Side-chain recognition between a minibinder and electron transfer flavoprotein subunit alpha

The target was the alpha subunit of electron transfer flavoprotein, a carrier of electrons from dehydrogenases. Its partner was a minibinder of 65 residues. All structures and binding outcomes described here were computed, not measured.

Target sequence: MPALVIAEHDNSYLKTSTLNTITAATLCSDEIHILIIGYNIEKVILDAKKVNNIKKILLVDSLYFSNNLPENIAAQISVIASNYSHILAPATIYGKNILPRVAALLNVMQISEITKVCNPSTFERPIYSGRIIATVQSTDIIKVITVRATNFISAKKEGNKAIIHIISKINYFSNTASIFISRELIKSKRPELTSAKIVVAGGRGLGSSKNFKILEGLADKLNAAIGASRAAVDAGYISNNLQIGQTGKIVAPQLYIAIGISGAIQHLSGMKDSKIIVAINQDEDAPIFDISDYGLVGDLFEIIPKFIKYLN

Starting binder: MRYKAESYTLTPDEETGLYSVEAKYKDENGKRRIHRFKNKVSKESAIALAYLFVVHFGPGPINID

Backbone model:
């Protein structure tokens, strides 16, 4: 029976870890198939056709896989798993998130992080944090294996005559599909700041440019534009083209959410005509509360993640 | 929690398509309170405000009339 390698790739090329995993697969079976799952991944086929010892390339190219959710990928693998004696992936974050789910769906034990293939049913793997090498023999019909890539040489790229098999039938999880399509469309473009219905603005109270990123998550959930106070721009948290205030842009959205903004008068002149103003600030004495329709006093890094959570 | 949410209601104005938003909750003394915004806003903004009430006053039914 053939061995199946689950390809880790960057949408253009196979990862080196996949090439090392292919070498491990050649020690398990005389016939090697590679499964390439993703979205807009036709270039990966061109790279896979260079790799020695591949007899079949299976392609699953769908928007459904654009965010690489392990549960979706594992469900797709399980549909074809009965055709294979071995299912192998690199012991990277990619393979470690996917193959335990495949093993669970097949009701088999995963053989984790193999360092050697002794024969098609017998493998070496590290135990006790790598201090001991165990020899494991599997009696499962289908062996689900993650490969420590650094213990195997890369497969050579001299070419193959692999049959290309396109799999058009997608095994959907219904709630997952609707959520991910919606999220991808939102991420494509944010509203223009001066015409947006919702504005999420950050101030110096966010503390760093890294922390300012929590506003991106909130804005994407709300389909909002991002703005900033002068103090946040001067602190280097964000570009000055997003500055709101007397010397920046003037906005009047349906909803203005001021996050970590004290409410200097120069800022207020840029947003005071908003229909509803919400202020979220750790400082209960912040002047922004004087013009706000609704205020939350508290830790921004507790409130904002909680808000994002409820918007799901 | 100090508050107990009862309901959050989003009501459309049929002429404008804008929404009013209100929260009904019990305060820490068990007294019923209503928070209502004066301005009506887009549906998206009203939904955002309803979830902000959930952050402040806790989980409760969100009614969209």

The site combined target strands bearing Leu255, Ile276, Val278, Tyr294 and Leu296 with a helix bearing Phe307, Tyr310 and Leu311. Polar residues, including Lys197, Gln254, Lys275 and Asp293, lay in neighboring loops. The binder met this surface with its helix, third strand and the loop between them. Each design was built from the best so far, the current lead, and compared with it.

With phenylalanine in place of Leu18 and alanine in place of Leu49, the first design was predicted to be a far looser partner. No reliable binding arrangement emerged. Leu18, in the binder's second strand, had only grazed the target, whereas helical Leu49 had rested on the target's Leu255 and Ile276. Alanine may have left a hollow there, though the swaps were not separated.

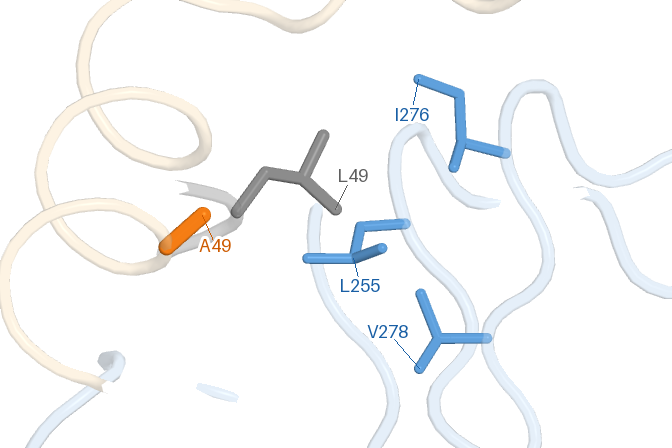
Alanine in place of Leu49 near target Leu255, Ile276 and Val278, with the old side chain gray, the new one orange and target residues blue. Only one of the repeated predictions is pictured each time, with dashes for its possible hydrogen bonds; only those that persist from model to model count as bonds in the text.

In the model, glutamine in place of Val54 left the binder better at binding. Both side chains lay against the target's Tyr310, so the local contact did not explain the gain. The binder shifted, however: its Glu44 formed a salt bridge with target Lys197 and its Val55 reached Leu296, while its Asn39 lost a hydrogen bond to the Lys275 backbone. This design became the current lead.

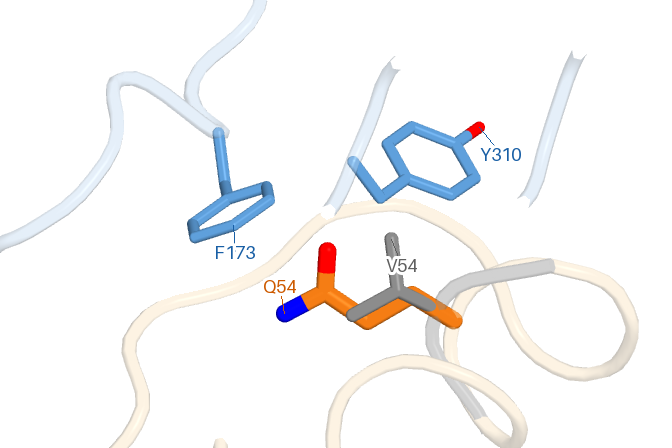
Glutamine in place of Val54, with target Phe173 and Tyr310.

Once histidine stood in place of Glu44 and serine in place of Leu52, predicted affinity was much lower. The model found no dependable pose. Both swaps altered the binder's helix, one removing the charge paired with target Lys197, the other a hydrocarbon side chain nestled among Val278, Tyr294, Leu296 and Phe307. Either loss could have mattered.

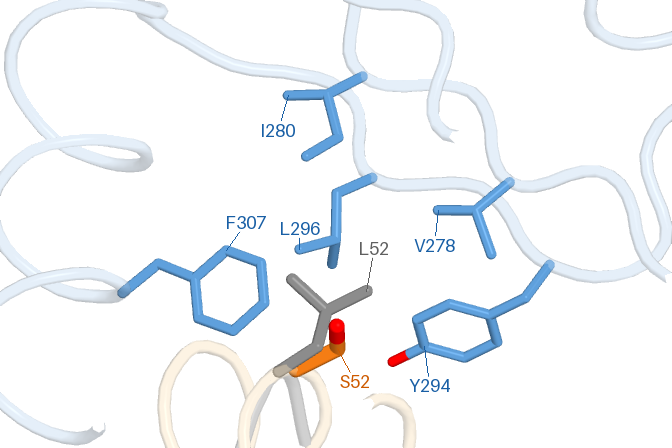
Serine in place of Leu52, with target Val278, Tyr294, Leu296 and Phe307.

Valine in place of Leu52, on its own, was computed to be highly unfavorable for binding. The binder's placement became uncertain. Valine is nonpolar but shorter than leucine and less suited to helices, suggesting that this pocket needed shape as well as hydrophobicity.

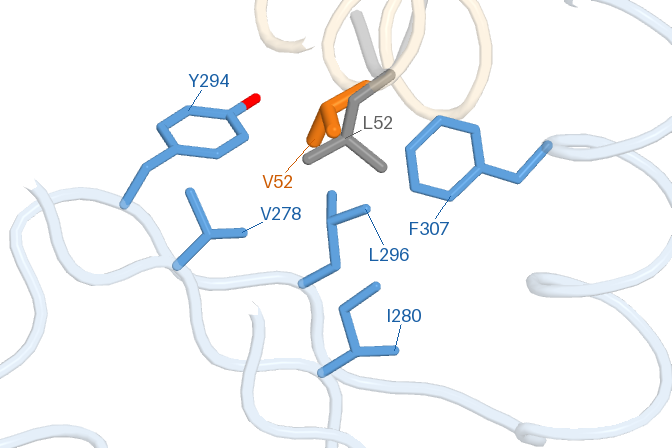
Valine in place of Leu52, with target Val278, Tyr294, Leu296 and Phe307.

Carrying leucine in place of Pro59, the modelled complex appeared far less stable than the current lead. It had no well-defined arrangement. Proline had touched target Tyr310 from the loop after the binder's helix, and its ring may also have held that loop in shape.

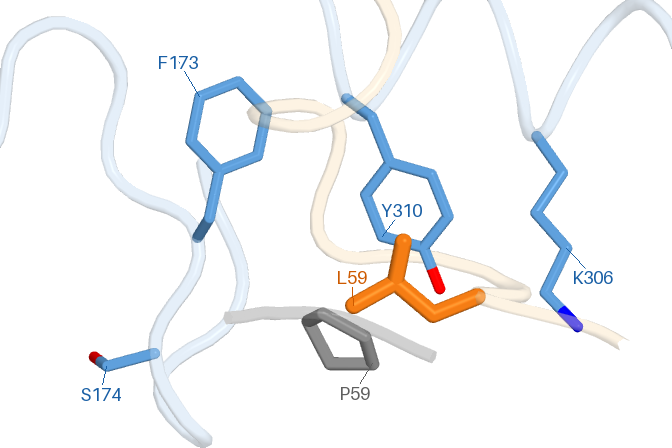
Leucine in place of Pro59, with target Lys306 and Tyr310.

With phenylalanine in place of Leu52 and asparagine in place of Val55, the target was expected to find the binder a much looser partner. No convincing pose remained. The binder's Val55 had touched Leu296, Ile303, Lys306, Phe307 and Tyr310. A polar amide there, or a bulky ring in the adjacent pocket, could have spoiled the fit.

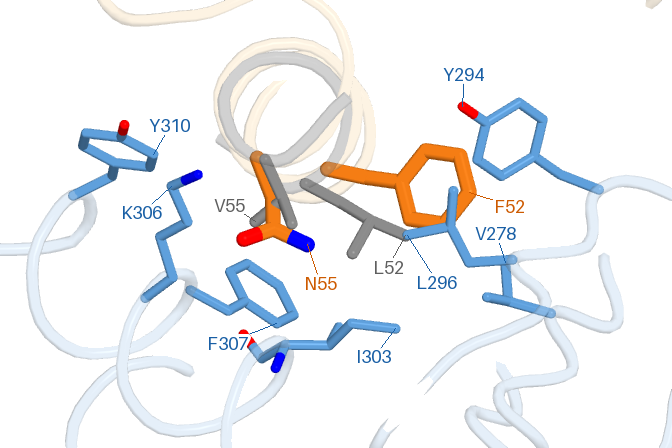
Phenylalanine in place of Leu52 and asparagine in place of Val55, with target Val278, Leu296, Phe307 and Tyr310.

Arginine in place of Leu52 appeared to leave the binder far worse at binding in the model. It could not be docked reliably. Leucine's nonpolar pocket presumably offered neither room nor compensation for a long, charged side chain.

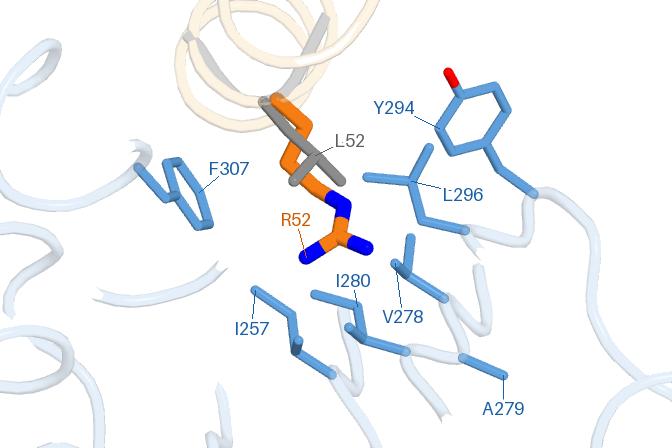
Arginine in place of Leu52, with target Val278, Tyr294, Leu296 and Phe307.

Once tyrosine stood in place of Phe37 and lysine in place of Ala48, computed affinity fell sharply. The pose was again unresolved. The binder's loop residue Phe37 had lain on Ile276 and Asp293, while helical Ala48 had skimmed Leu222, Leu255 and Phe307. Burying lysine against those nonpolar target residues was a plausible cost, though the added hydroxyl could also have contributed.

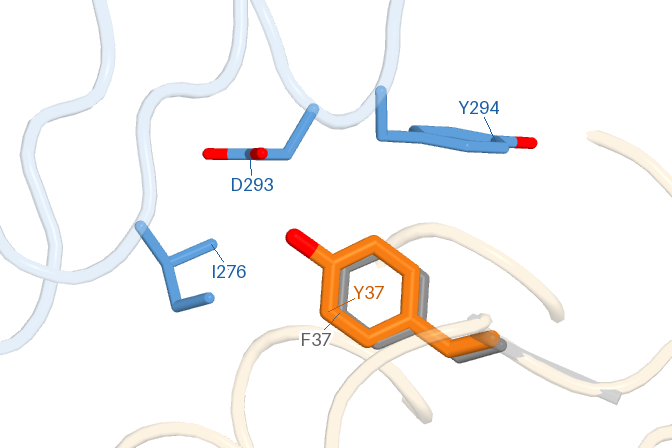
Tyrosine in place of Phe37, with target Ile276, Asp293 and Tyr294.

Proline in place of Gln54 was predicted to be strongly unfavorable. No trustworthy complex formed. Glutamine had leaned on target Tyr310, and proline, lacking a backbone amide hydrogen, probably distorted the binder's helix.

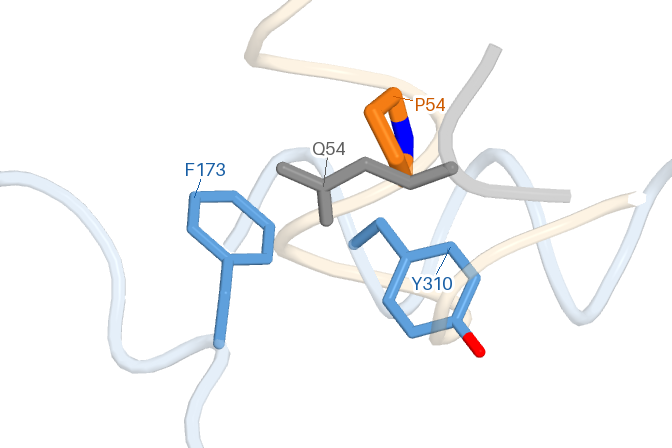
Proline in place of Gln54, with target Phe173 and Tyr310.

Carrying glutamate in place of Phe37, the computed complex appeared less stable than the current lead. Glutamate still touched target Ile276 but brought its negative charge close to Asp293, and the binder shifted. Repulsion and the loss of the aromatic ring probably both counted.

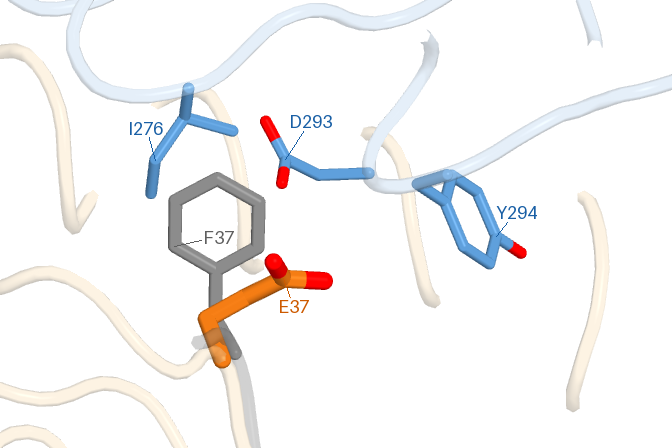
Glutamate in place of Phe37, with target Ile276, Asp293 and Tyr294.

With histidine in place of Phe53, the binder was predicted to be a far looser partner. Its position could no longer be established. Phenylalanine had extended from the binder's helix onto target Tyr294, and a smaller, more polar ring may have supported that contact, or the binder's own fold, less well.

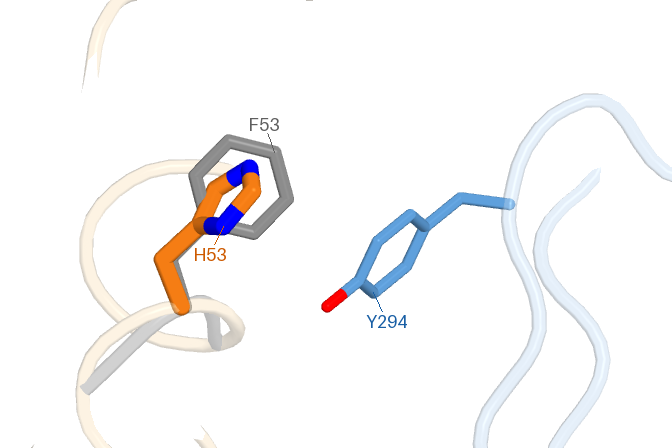
Histidine in place of Phe53, with target Tyr294.

In the model, methionine in place of Phe37 and leucine in place of Gln54 left the binder worse at binding. Methionine kept the contacts with target Ile276 and Asp293 and added Tyr294, and leucine stayed on Tyr310. The pose shifted, breaking the salt bridge to Lys197, but the contacts singled out neither swap.

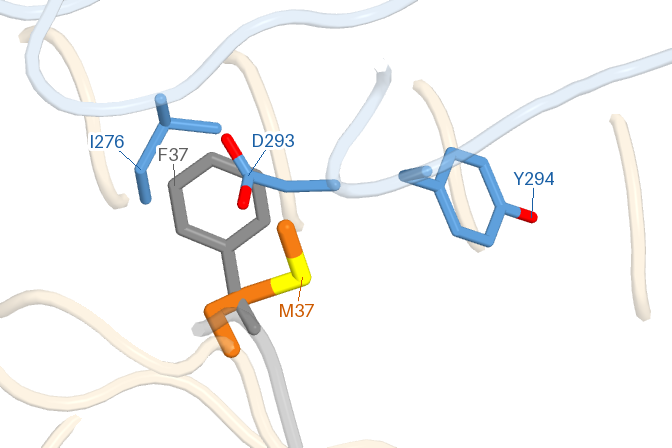
Methionine in place of Phe37, with target Ile276, Asp293 and Tyr294.

Once isoleucine stood in place of Leu10 and histidine in place of Tyr51, predicted affinity was higher. Position 10, in the binder's first strand, made no lasting target contact before or after. Helical His51 preserved tyrosine's packing against target Phe307, Tyr310 and Leu311 and added a hydrogen bond to the Tyr310 backbone. That bond may have helped, although the swaps were not tested apart. Elsewhere, the Lys197 salt bridge disappeared and the binder's Asn39 regained its bond to Lys275. Both swaps entered the current lead.

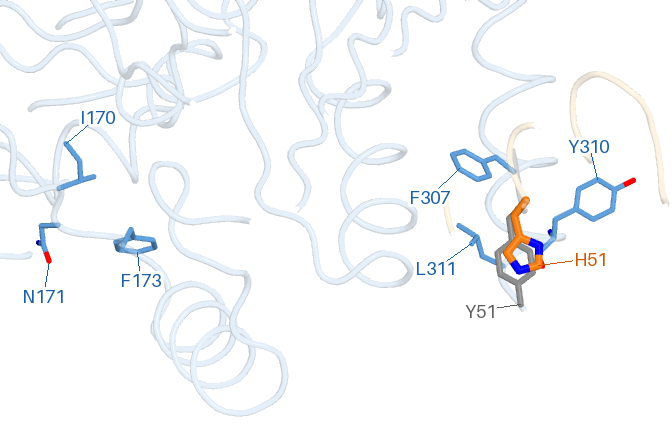
Histidine in place of Tyr51, with target Phe307, Tyr310 and Leu311.

Tyrosine in place of Ala48 with methionine in place of Leu52 was computed to be very unfavorable. Tyrosine reached target Ile198, Leu222 and Leu311, and methionine retained leucine's neighbors. Yet the binder moved, and its loop lost hydrogen bonds to Gln254 and Lys275. The large ring may have wedged it out of position, or methionine may have filled the pocket less snugly.

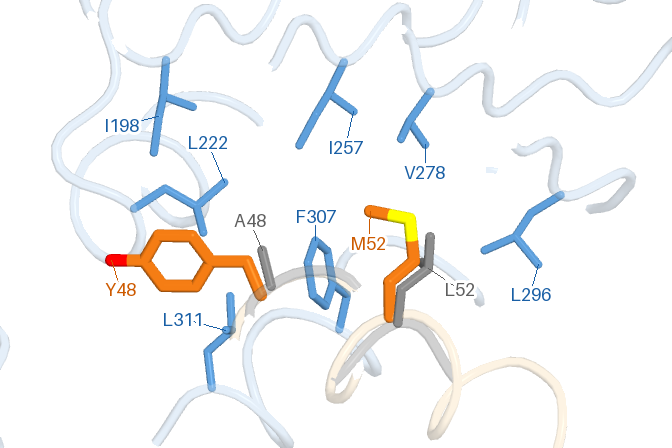
Tyrosine in place of Ala48 and methionine in place of Leu52, with target Ile198, Leu222, Val278 and Phe307.

Carrying glutamine in place of Phe37 and alanine in place of Pro59, the modelled complex appeared much less stable than the current lead. Glutamine kept target Ile276 but lost Asp293 and Tyr294, and the binder's His56 also left Tyr294. Alanine touched Tyr310, which proline had only brushed in this lead. Thinner packing or a more flexible loop could have been responsible.

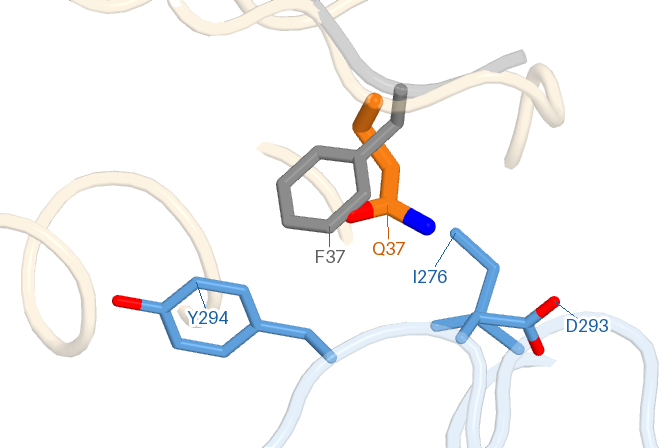
Glutamine in place of Phe37, with target Ile276, Asp293 and Tyr294.

With tyrosine in place of Asn39 and leucine in place of Glu44, the target was expected to find the binder a looser partner. In the binder's loop, tyrosine replaced a hydrogen bond to target Lys275 with simple packing. Leucine settled on Ile198, which glutamate had scarcely reached, and packing against Gln254 was lost. Nonpolar contact seemed a poor trade at this polar rim.

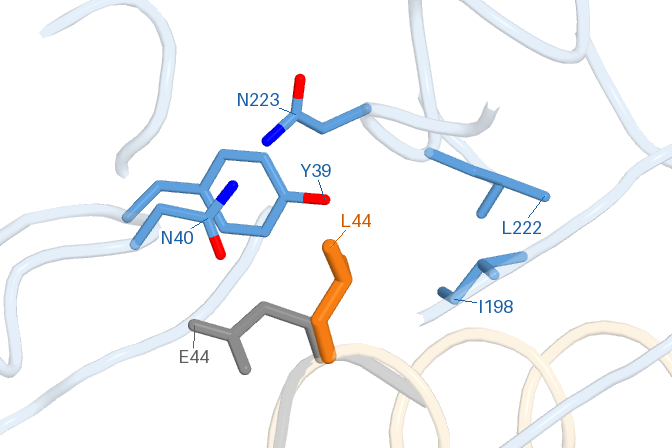
Leucine in place of Glu44, with target Ile198, Leu222 and Asn223.

In the model, tyrosine in place of His35 and lysine in place of Asn39 left the binder better at binding. Tyrosine, in the third strand, kept histidine's contact with target Tyr294. Lysine gave up the bond to Lys275, lay along Ile276 and formed a salt bridge with Asp293. The binder's Glu44 again paired with Lys197, although contacts with Gln254 were lost. Complementary charges offered a plausible explanation, but neither swap was isolated. Both were kept.

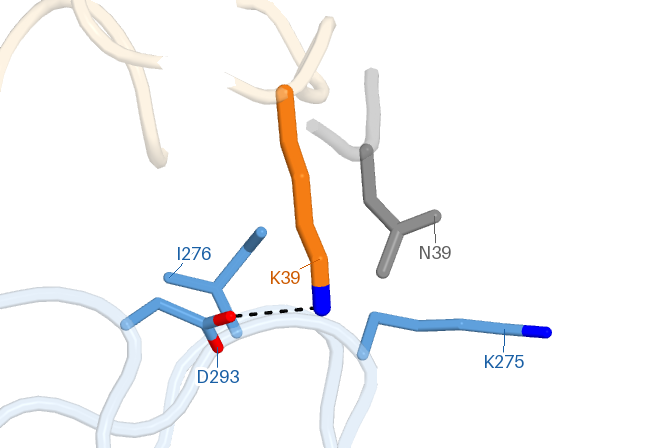
Lysine in place of Asn39, with target Lys275, Ile276 and Asp293.

That design was the best overall, combining Ile10, Tyr35, Lys39, His51 and Gln54. It was predicted to bind far better than the starting binder, through a confidently modelled interface.

Final binder: MRYKAESYTITPDEETGLYSVEAKYKDENGKRRIYRFKKKVSKESAIALAHLFQVHFGPGPINID

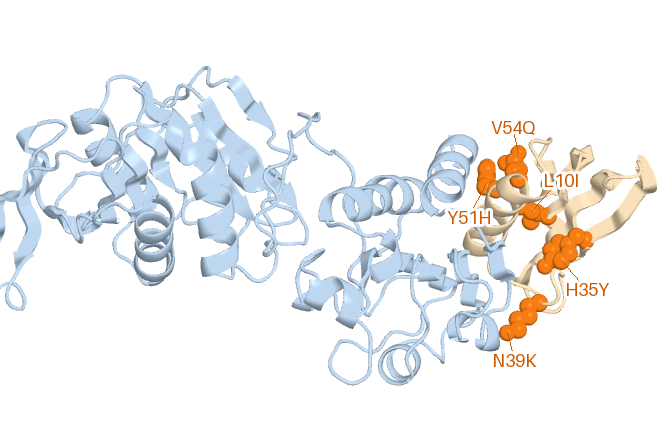
The final complex, with the target pale blue, the binder pale orange and side chains differing from the start as orange spheres.

The predictions favored a closely fitted nonpolar center: binder Leu52 among target Val278, Tyr294, Leu296 and Phe307, with Val55 alongside and Phe53 on Tyr294. Every design replacing Leu52 fared far worse, as did those that enlarged Ala48, trimmed Leu49, replaced Pro59 or put proline in the helix, although many carried a second swap.

Around that center, the predictions favored rings at binder positions 35 and 37, facing target Tyr294 and Ile276 respectively, and polar side chains able to pack, His51 and Gln54, beside Tyr310. At the rim they favored opposite charges, binder Lys39 against target Asp293 and binder Glu44 against target Lys197, and disfavored an acidic side chain next to Asp293.